Mutations in a nanobody designed against holo-ACP synthase

The target was holo-ACP synthase from Cellulomonadaceae, possibly a single domain of it: MLVRPDTERSGAPAAPIRSGTGFGSLAVGVDVVAITRFEHLCALRGADLVARVFTPHEVATCRGDTARLAARFAAKEAVAKALGSGIGQVSWREIEVRTGVAGGPGLLLTGAARDRARAAGLEDWAVSLSHDADRAVAVVIARTSASHLGGREETP

The starting nanobody, numbered sequentially along the chain rather than by an antibody scheme, was: QVQLQESGGGLVQPGGSLRLSCSASGSLSDFLTVGWYRQALGKQRELVANIFGGRVTAYIDSVKGRFTISRDNAKNMVYLQMNSLKPEDTAVYFCNARRPRASPGGPSRDYWGQGTQVTVSS

Predicted starting complex, target first:
Amino acid sequence: MLVRPDTERSGAPAAPIRSGTGFGSLAVGVDVVAITRFEHLCALRGADLVARVFTPHEVATCRGDTARLAARFAAKEAVAKALGSGIGQVSWREIEVRTGVAGGPGLLLTGAARDRARAAGLEDWAVSLSHDADRAVAVVIARTSASHLGGREETP
Amino acid sequence: QVQLQESGGGLVQPGGSLRLSCSASGSLSDFLTVGWYRQALGKQRELVANIFGGRVTAYIDSVKGRFTISRDNAKNMVYLQMNSLKPEDTAVYFCNARRPRASPGGPSRDYWGQGTQVTVSS
């Protein structure tokens, strides 16, 4: 669970420091992957990370660029963090990075991943990907649907 | 350190089939990817199909359902079965193998064959 506490700015009353991957209106997940280590893991005999993790579309879209694949691996991990659970109950392929409507990266959740997101009230997923020479990073955000069940009572 | 040699190219009519073979001078079992690229006259070299992480096949959209990549690790061979060939498939086809980078931020470690011409003409 990754939390980035905001710095308090002034003598105004300090805002409560939020922790965890989702409170109120947003859920956030972040993950960072070492590209060289990722490539070596993908090449290991007997380890089937690539076949378990990526759809054929994701592999083809990246055109052999493992930094781009590492970023997509980071995106899948980031979604798992935003859901507040590990990947164990969903397939990695059920969290797929696709070209979004605006031409940048988007997320497609299917199967058990979609069901878990719906159960958590998470919708409208956004993703941002980046990498440098050896690190790939993904940040994901989803909106909490506070009214998906008709505005159920909440404890203060 | 590995040398790749393609074979099986040639002239074929639309709708026909060819099987490309790539012979490696050594084991490909610990390479990150092995696969096929093609380059049509006046165009950039493009991926056609590869095997990633030893097992995951990927294809560009224009060849899905028509081309099948496979490998035989015991013989150090990679194959591309090409069916239902179209004039648009005319290109020089290159075998490629890629190792993981040796160091953080380092260059890709690609090995290429010399290419084999595939011509599909009506």

All structures and effects on binding described here were computed, and none was measured.

The first step made Val56Lys/Tyr59Asn/Pro100Gln in the binder. In CDR2, Val56 had packed against the target's Val50 and Ala51, and Tyr59 had grazed its Ala60. In CDR3, Pro100 had rested on the target's helical residues Glu39, His40 and Ala43. The variant's predicted grip was far looser than that of the starting design, which remained the baseline. No reliable bound pose emerged. A charge on a nonpolar patch or the loss of a rigid proline could have been responsible, but the mutations were not separated.

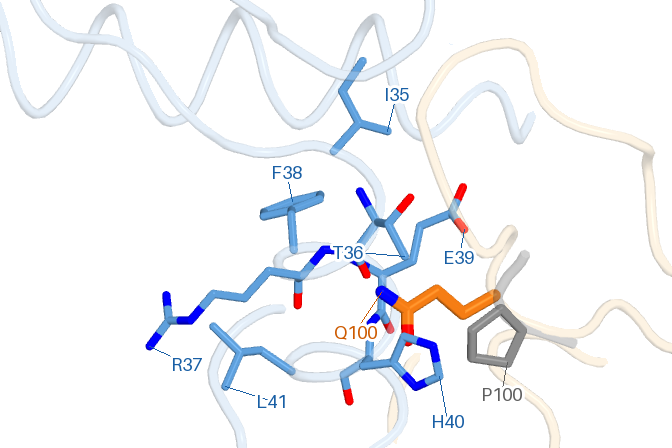
Pro100Gln laid onto the earlier pose near target residues Ile35 to Leu41, with the old side chain in gray, the new one in orange and the target's residues in blue. The close-ups each come from a single predicted structure, whose polar contacts are dashed; some don't hold up in repeat predictions, and the text doesn't count them.

The second step changed CDR3 with Arg98Tyr/Ser103Ala/Gly105Gln. Arg98 had hydrogen-bonded to the backbone of the target's Gly64. Ser103 had brushed the target's Thr36, and Gly105 its Thr36, Ala133 and Asp134. The computed call was much worse, and the mutations were dropped. The binder could not be placed with confidence. Arg98 had made the most definite contact, although this combination could not assign the loss to it.

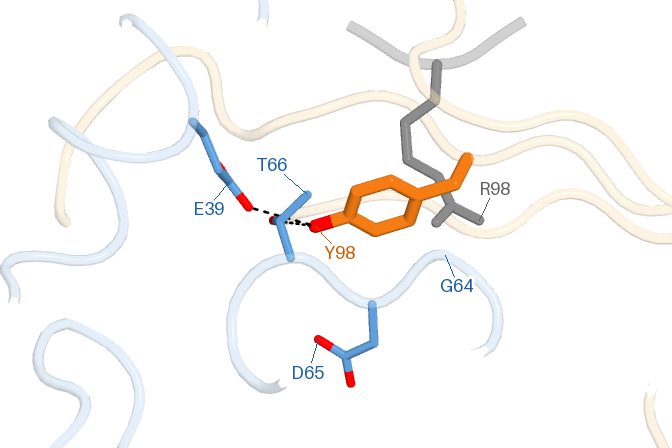
Arg98Tyr with the target's Glu39, Gly64, Asp65 and Thr66.

The third step made Arg98Leu alone, replacing the same partner of the target's Gly64 backbone. In our computational screen, it was predicted to weaken binding greatly and was not kept. Again there was no dependable pose. Leucine has no side-chain hydrogen-bond donor, and tyrosine offers a different shape and no charge, so both results suggested that the site suited arginine's long, flexible donor.

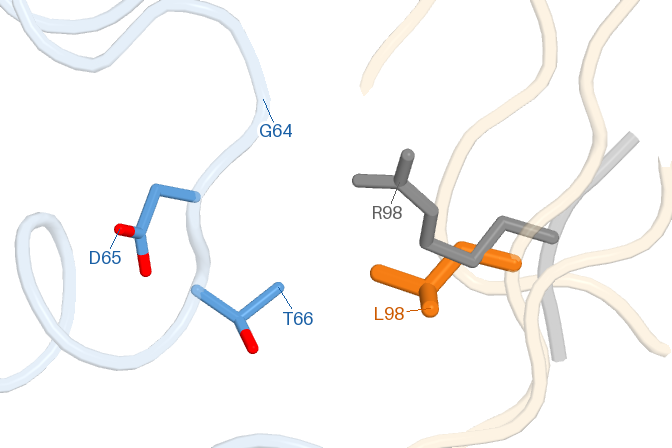
Arg98Leu beside the target's Gly64, Asp65 and Thr66.

The fourth step was Thr57Ser in CDR2, where the threonine had only skimmed the target's Pro56. As far as predicted binding went, the mutation was beneficial, and the variant became the baseline. Ser57 formed a backbone-to-backbone hydrogen bond with the target's Ala60. The binder's Ala58 gained packing on the target's Arg63, and its Arg55 on Ala51, though Arg55 also approached the target's like-charged Arg93. The binder's Val56 left Val50 and Ala51, and its Leu32 left Cys42. Because the new bond involved only backbone atoms, removing threonine's methyl group probably helped by letting CDR2 settle differently.

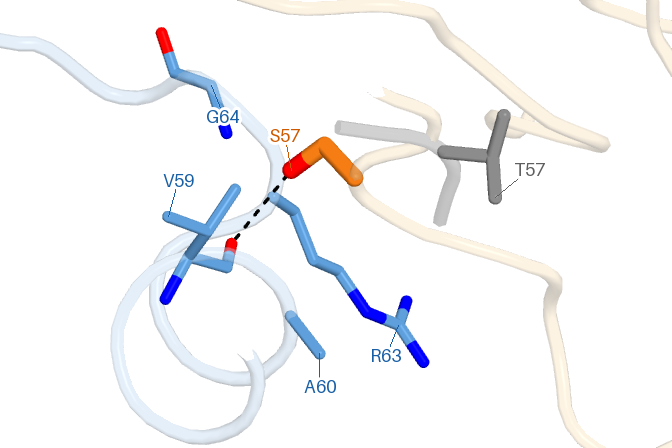
Thr57Ser near the target's Val59, Ala60, Arg63 and Gly64, with the old binder laid onto the new pose.

The fifth step combined Gly54Leu/Arg101Lys. Gly54 in CDR2 had lightly touched the target's Ala47. Arg101 in CDR3 had packed on the target's Glu39, formed a salt bridge with it, and made backbone hydrogen bonds to Glu39 and His40. Once these mutations were made, the binder was expected to grip far more loosely than the baseline, and they were discarded. The complex had no trustworthy pose. Lysine keeps the charge but lacks arginine's flat, multi-donor end, while leucine adds bulk where there had been no side chain, so either could have contributed.

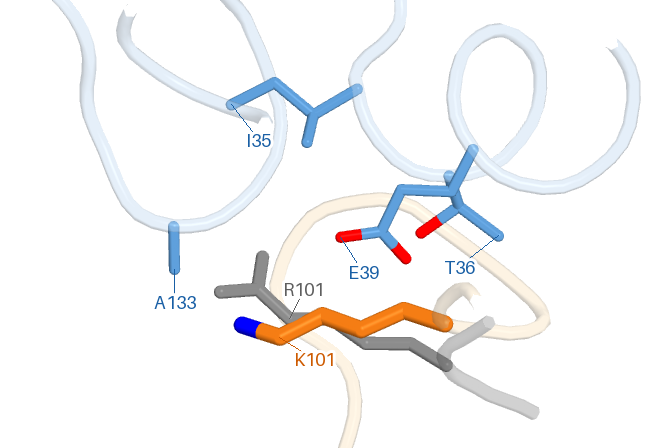
Arg101Lys laid onto the earlier pose, with the target's Ile35, Thr36, Glu39 and Ala133.

The sixth step made Gly54Asp alone, at the same marginal contact with the target's Ala47. The variant's modelled grip was looser than before, and the baseline stood. Asp54 packed on Ala47, but the neighboring Gly53 lost its backbone hydrogen bond to that residue. Elsewhere, the binder's Leu32 regained the target's Cys42, and its Gly105 made a backbone hydrogen bond to the target's Asp134. A carboxylate is a poor partner for alanine, and any side chain here may have restricted a turn that needed glycine, which would also fit the leucine variant.

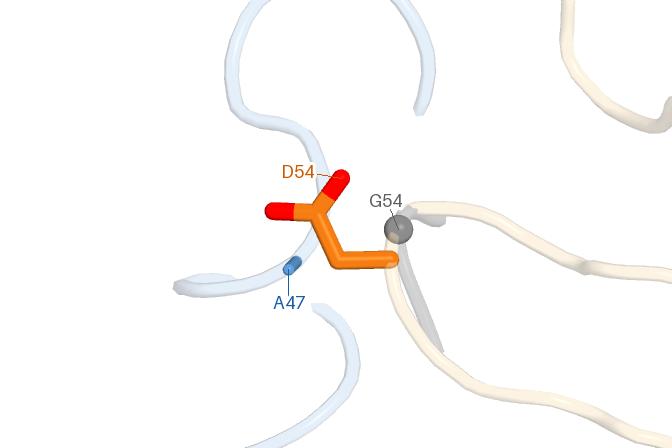
Gly54Asp next to the target's Ala47.

The seventh step, Pro100Asp, replaced the CDR3 proline that lay on the target's Glu39, His40 and Ala43. The predicted call was far worse, so proline stayed. No convincing pose was obtained. Aspartate would have put a negative charge near Glu39, but the earlier variant carrying neutral glutamine had also fared badly. Loss of proline's compact ring and its restraint on the loop was an explanation consistent with both.

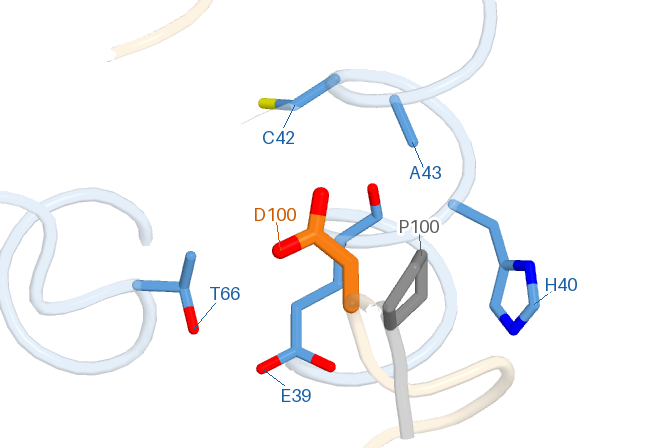
Pro100Asp laid onto the earlier pose, facing the target's Glu39, His40, Cys42, Ala43 and Thr66.

The eighth step was Arg101Leu, at the binder residue that paired with the target's Glu39 and hydrogen-bonded to His40. The screen predicted that it would weaken binding sharply, and it was set aside. The binding geometry was left uncertain. This mutation showed that changing position 101 was enough to cause a large predicted loss, probably because leucine could not reproduce arginine's reach and polar pairing with the glutamate.

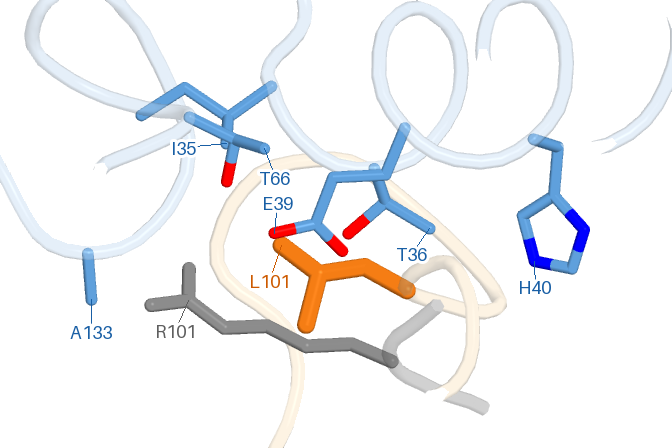
Arg101Leu laid onto the earlier pose, with target residues including Thr36, Glu39, His40 and Ala133.

The ninth step introduced Ser29Phe/Gly53Tyr/Arg101Gly, one mutation in each CDR. Ser29 had grazed the target's Ala43, Gly53 had shared a backbone hydrogen bond with its Ala47, and Arg101 had held its Glu39. For modelled binding, the combination was strongly detrimental and was not carried forward. It yielded no reliable pose. Removing the arginine could plausibly have accounted for this, leaving the effects of the aromatic residues unknown.

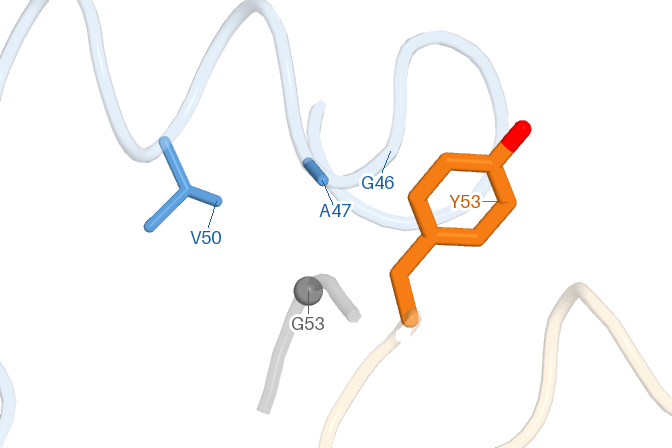
Gly53Tyr laid onto the earlier pose beside the target's Gly46, Ala47 and Val50.

The tenth step made Leu32Ile/Phe52Tyr. Leu32 in CDR1 had packed on the target's Glu39 and Thr66, and Phe52 in CDR2 on its Cys42, Val50, Gly64, Thr66 and Leu69. With both in place, the binder was expected to grip about as tightly as the baseline, which was retained. Ile32 kept the same partners. Tyr52 packed on the target's Val50, Val59 and Leu69 and hydrogen-bonded to the Gly64 backbone. The binder's Arg55 moved from the target's Ala51 and Arg93 to a salt bridge with Asp48, and its Val56 returned to Val50 and Ala51, while its Gly53 lost the bond to Ala47. These conservative mutations appeared to exchange contacts without net gain.

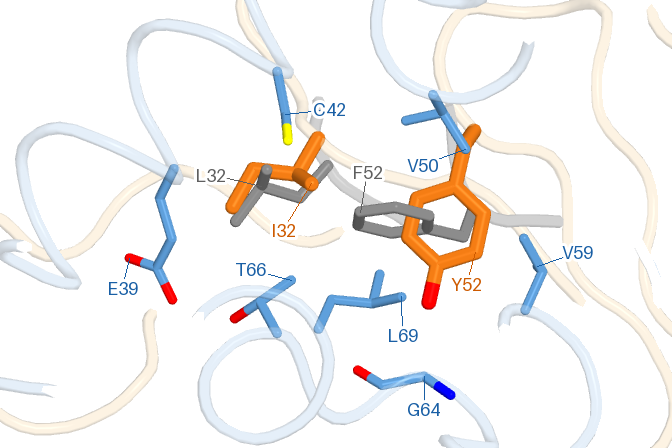
Leu32Ile/Phe52Tyr among the target's Glu39, Cys42, Val50, Val59, Gly64, Thr66 and Leu69.

The eleventh step was Asp30Gly/Arg55Gln. Asp30 in CDR1 had made only glancing contact with the target's Ala43, while Arg55 in CDR2 had packed on its Val50 and Ala51, close to its Arg93. The variant's predicted grip was tighter than before, and it became the baseline. Gly30 still just brushed Ala43, and Gln55 packed on the target's Val59. The binder's Ser57 and Tyr59 engaged the target's Arg63, through packing and a backbone hydrogen bond respectively, although the bond between binder Gly53 and target Ala47 was absent. Relief of repulsion from Arg93 or greater freedom in CDR1 may have helped, but neither mutation was tested alone.

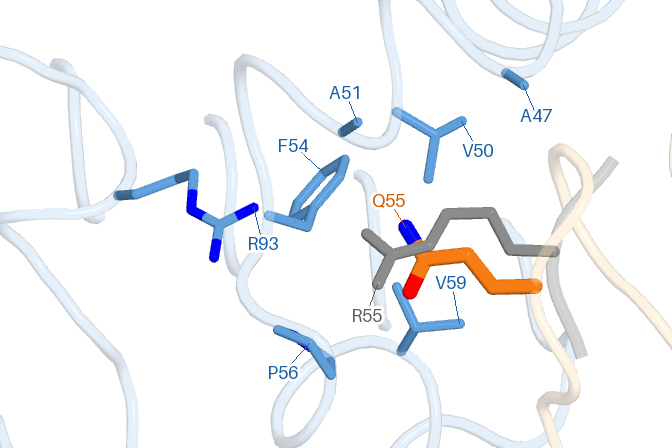
Arg55Gln with target residues including Ala47, Val50, Ala51, Val59 and Arg93.

The twelfth step made Leu32Ile/Gln55Arg/Ala58Asn. Leu32 had rested on the target's Glu39 and Thr66, Gln55 on its Val59, and Ala58, also in CDR2, on its Arg63. The computed call was better, and all three mutations joined Thr57Ser and Asp30Gly in the new baseline. Ile32 added the target's Cys42 to its partners, and Asn58 stayed on Arg63. The restored Arg55 lay on the target's Ala47 and Val50, with no close approach to Arg93 evident. The binder's Leu47 gained packing on Arg63 and its Val56 on Val50 and Val59, whereas its Phe52 left Thr66 and its Ser57 lost contacts with Val59 and Arg63. Better nonpolar packing was a plausible cause, though no single mutation could be credited. Arginine itself was evidently acceptable at position 55.

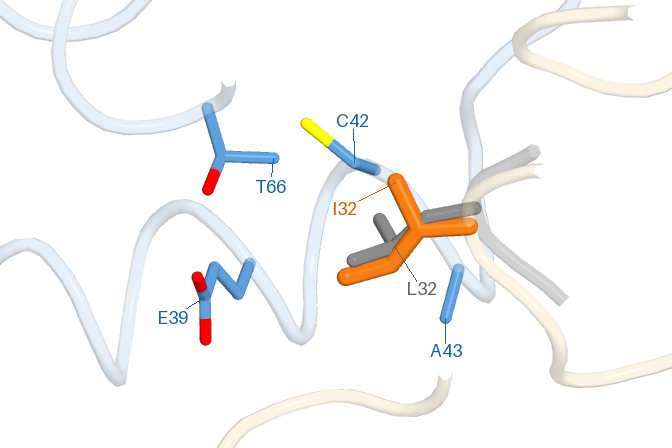
Leu32Ile against the target's Glu39, Cys42, Ala43 and Thr66.

The thirteenth step was Phe31Asp/Gly53Ser. Phe31 in CDR1 had skimmed the target's Ala43, and Gly53 in this baseline again had its backbone hydrogen bond to the target's Ala47. In the computational screen, the pair was predicted to weaken binding substantially and was rejected. No well-defined pose resulted. Phenylalanine may have supported the shape of CDR1, or position 53 may have had no room for a side chain, as the tyrosine variant would also allow. These possibilities remained unresolved.

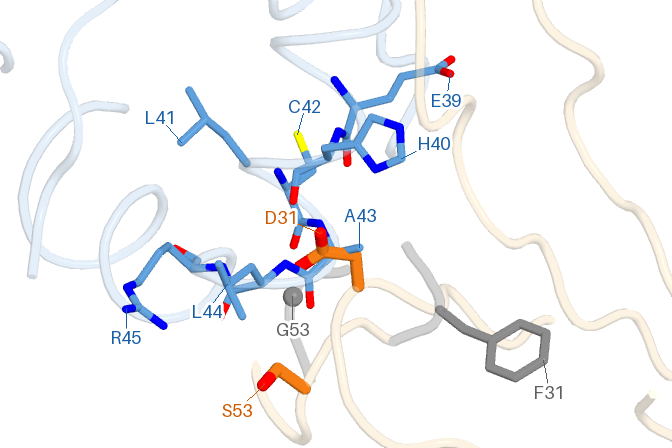
Phe31Asp/Gly53Ser laid onto the earlier pose, with target residues Glu39 to Arg45.

The fourteenth step made Asn58Ala/Ala102Gly/Ser108Arg. Asn58 had packed on the target's Arg63, while the two CDR3 residues had no persistent contact with the target. As far as predicted binding went, the set was highly detrimental, and the baseline was unchanged. Ala58 still touched Arg63, and Gly102 and Arg108 made no lasting contact. The binder's Ile32, Leu47 and Val56 lost the target's Thr66, Arg63 and Val50, respectively, while its Phe52 gained Thr66 and its Arg101 gained Ile35 and Thr36. These shifts did not explain so large a loss, especially as earlier baselines had tolerated Ala58. An indirect effect on CDR3 shape was possible.

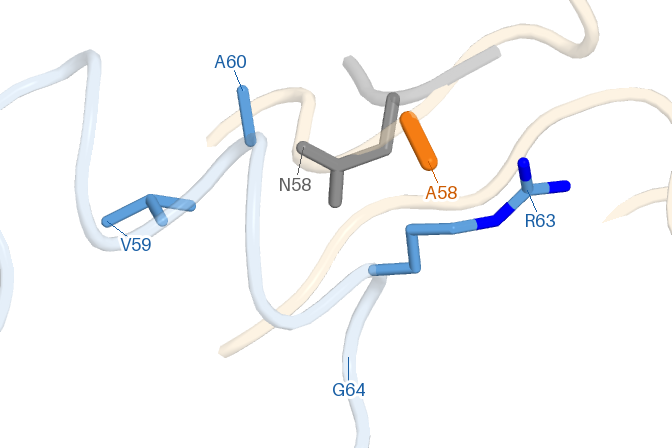
Asn58Ala near the target's Val59, Ala60, Arg63 and Gly64.

The fifteenth step combined Pro100Asp/Arg101Lys. Pro100 had covered the target's Glu39, His40 and Ala43, and Arg101 had kept its hold on Glu39 while also hydrogen-bonding to the target's Ala133 backbone. Once both were replaced, the binder was expected to grip much more loosely than the baseline, and the variant was dropped. It could not be positioned reliably. Pro100Asp had already been damaging alone, so the effect of lysine itself remained uncertain.

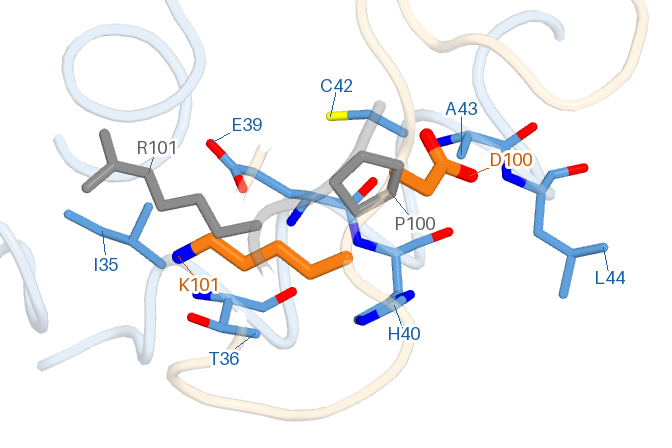
Pro100Asp/Arg101Lys laid onto the earlier pose, with target residues including Thr36, Glu39, His40 and Ala43.

The best design came from the twelfth step and differed from the start by Asp30Gly/Leu32Ile/Thr57Ser/Ala58Asn. It was predicted to bind far better than the starting nanobody, with a confidently modelled interface.

Its sequence was: QVQLQESGGGLVQPGGSLRLSCSASGSLSGFITVGWYRQALGKQRELVANIFGGRVSNYIDSVKGRFTISRDNAKNMVYLQMNSLKPEDTAVYFCNARRPRASPGGPSRDYWGQGTQVTVSS

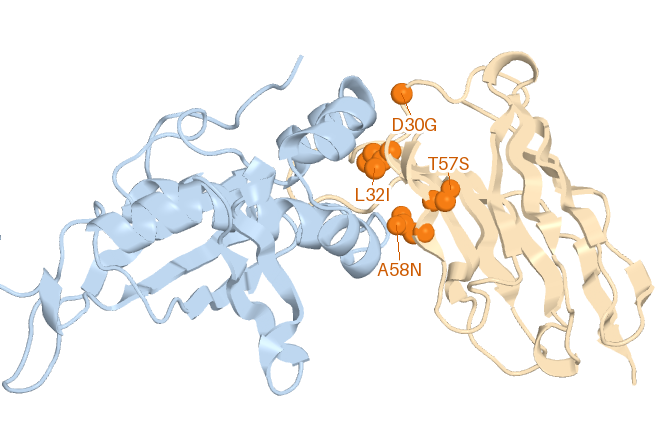
The whole final complex, with the target in pale blue, the binder in pale orange and the side chains that differ from the start as orange spheres.

Overall, the predictions favored a binder with a rigid proline at position 100 on the target's Glu39, His40 and Ala43, followed by an arginine at 101 paired with Glu39. They also favored arginine at 98, although its Gly64 bond was not evident in the final interface. The target's Cys42, Val50, Val59 and Leu69 suited nonpolar side chains: a branched aliphatic residue at binder position 32, an aromatic ring at 52 and valine at 56. The target's Arg63 was met by packing from the binder's Leu47, Asn58 and Ile60, a salt bridge from its Asp61 and a hydrogen bond from its Asn50 to the Arg63 backbone. Serine was preferred to threonine at binder position 57, the only gain traced to one mutation, while position 55 accepted arginine or glutamine.

The predictions argued against leucine at binder positions 98 and 101 and against aspartate at 54 and 100. They also favored keeping the binder's Gly53 and Gly54 free of side chains beside the target's Ala47, though Gly53 was changed only in combination. Residues with little direct contact could not be assumed safe to mutate.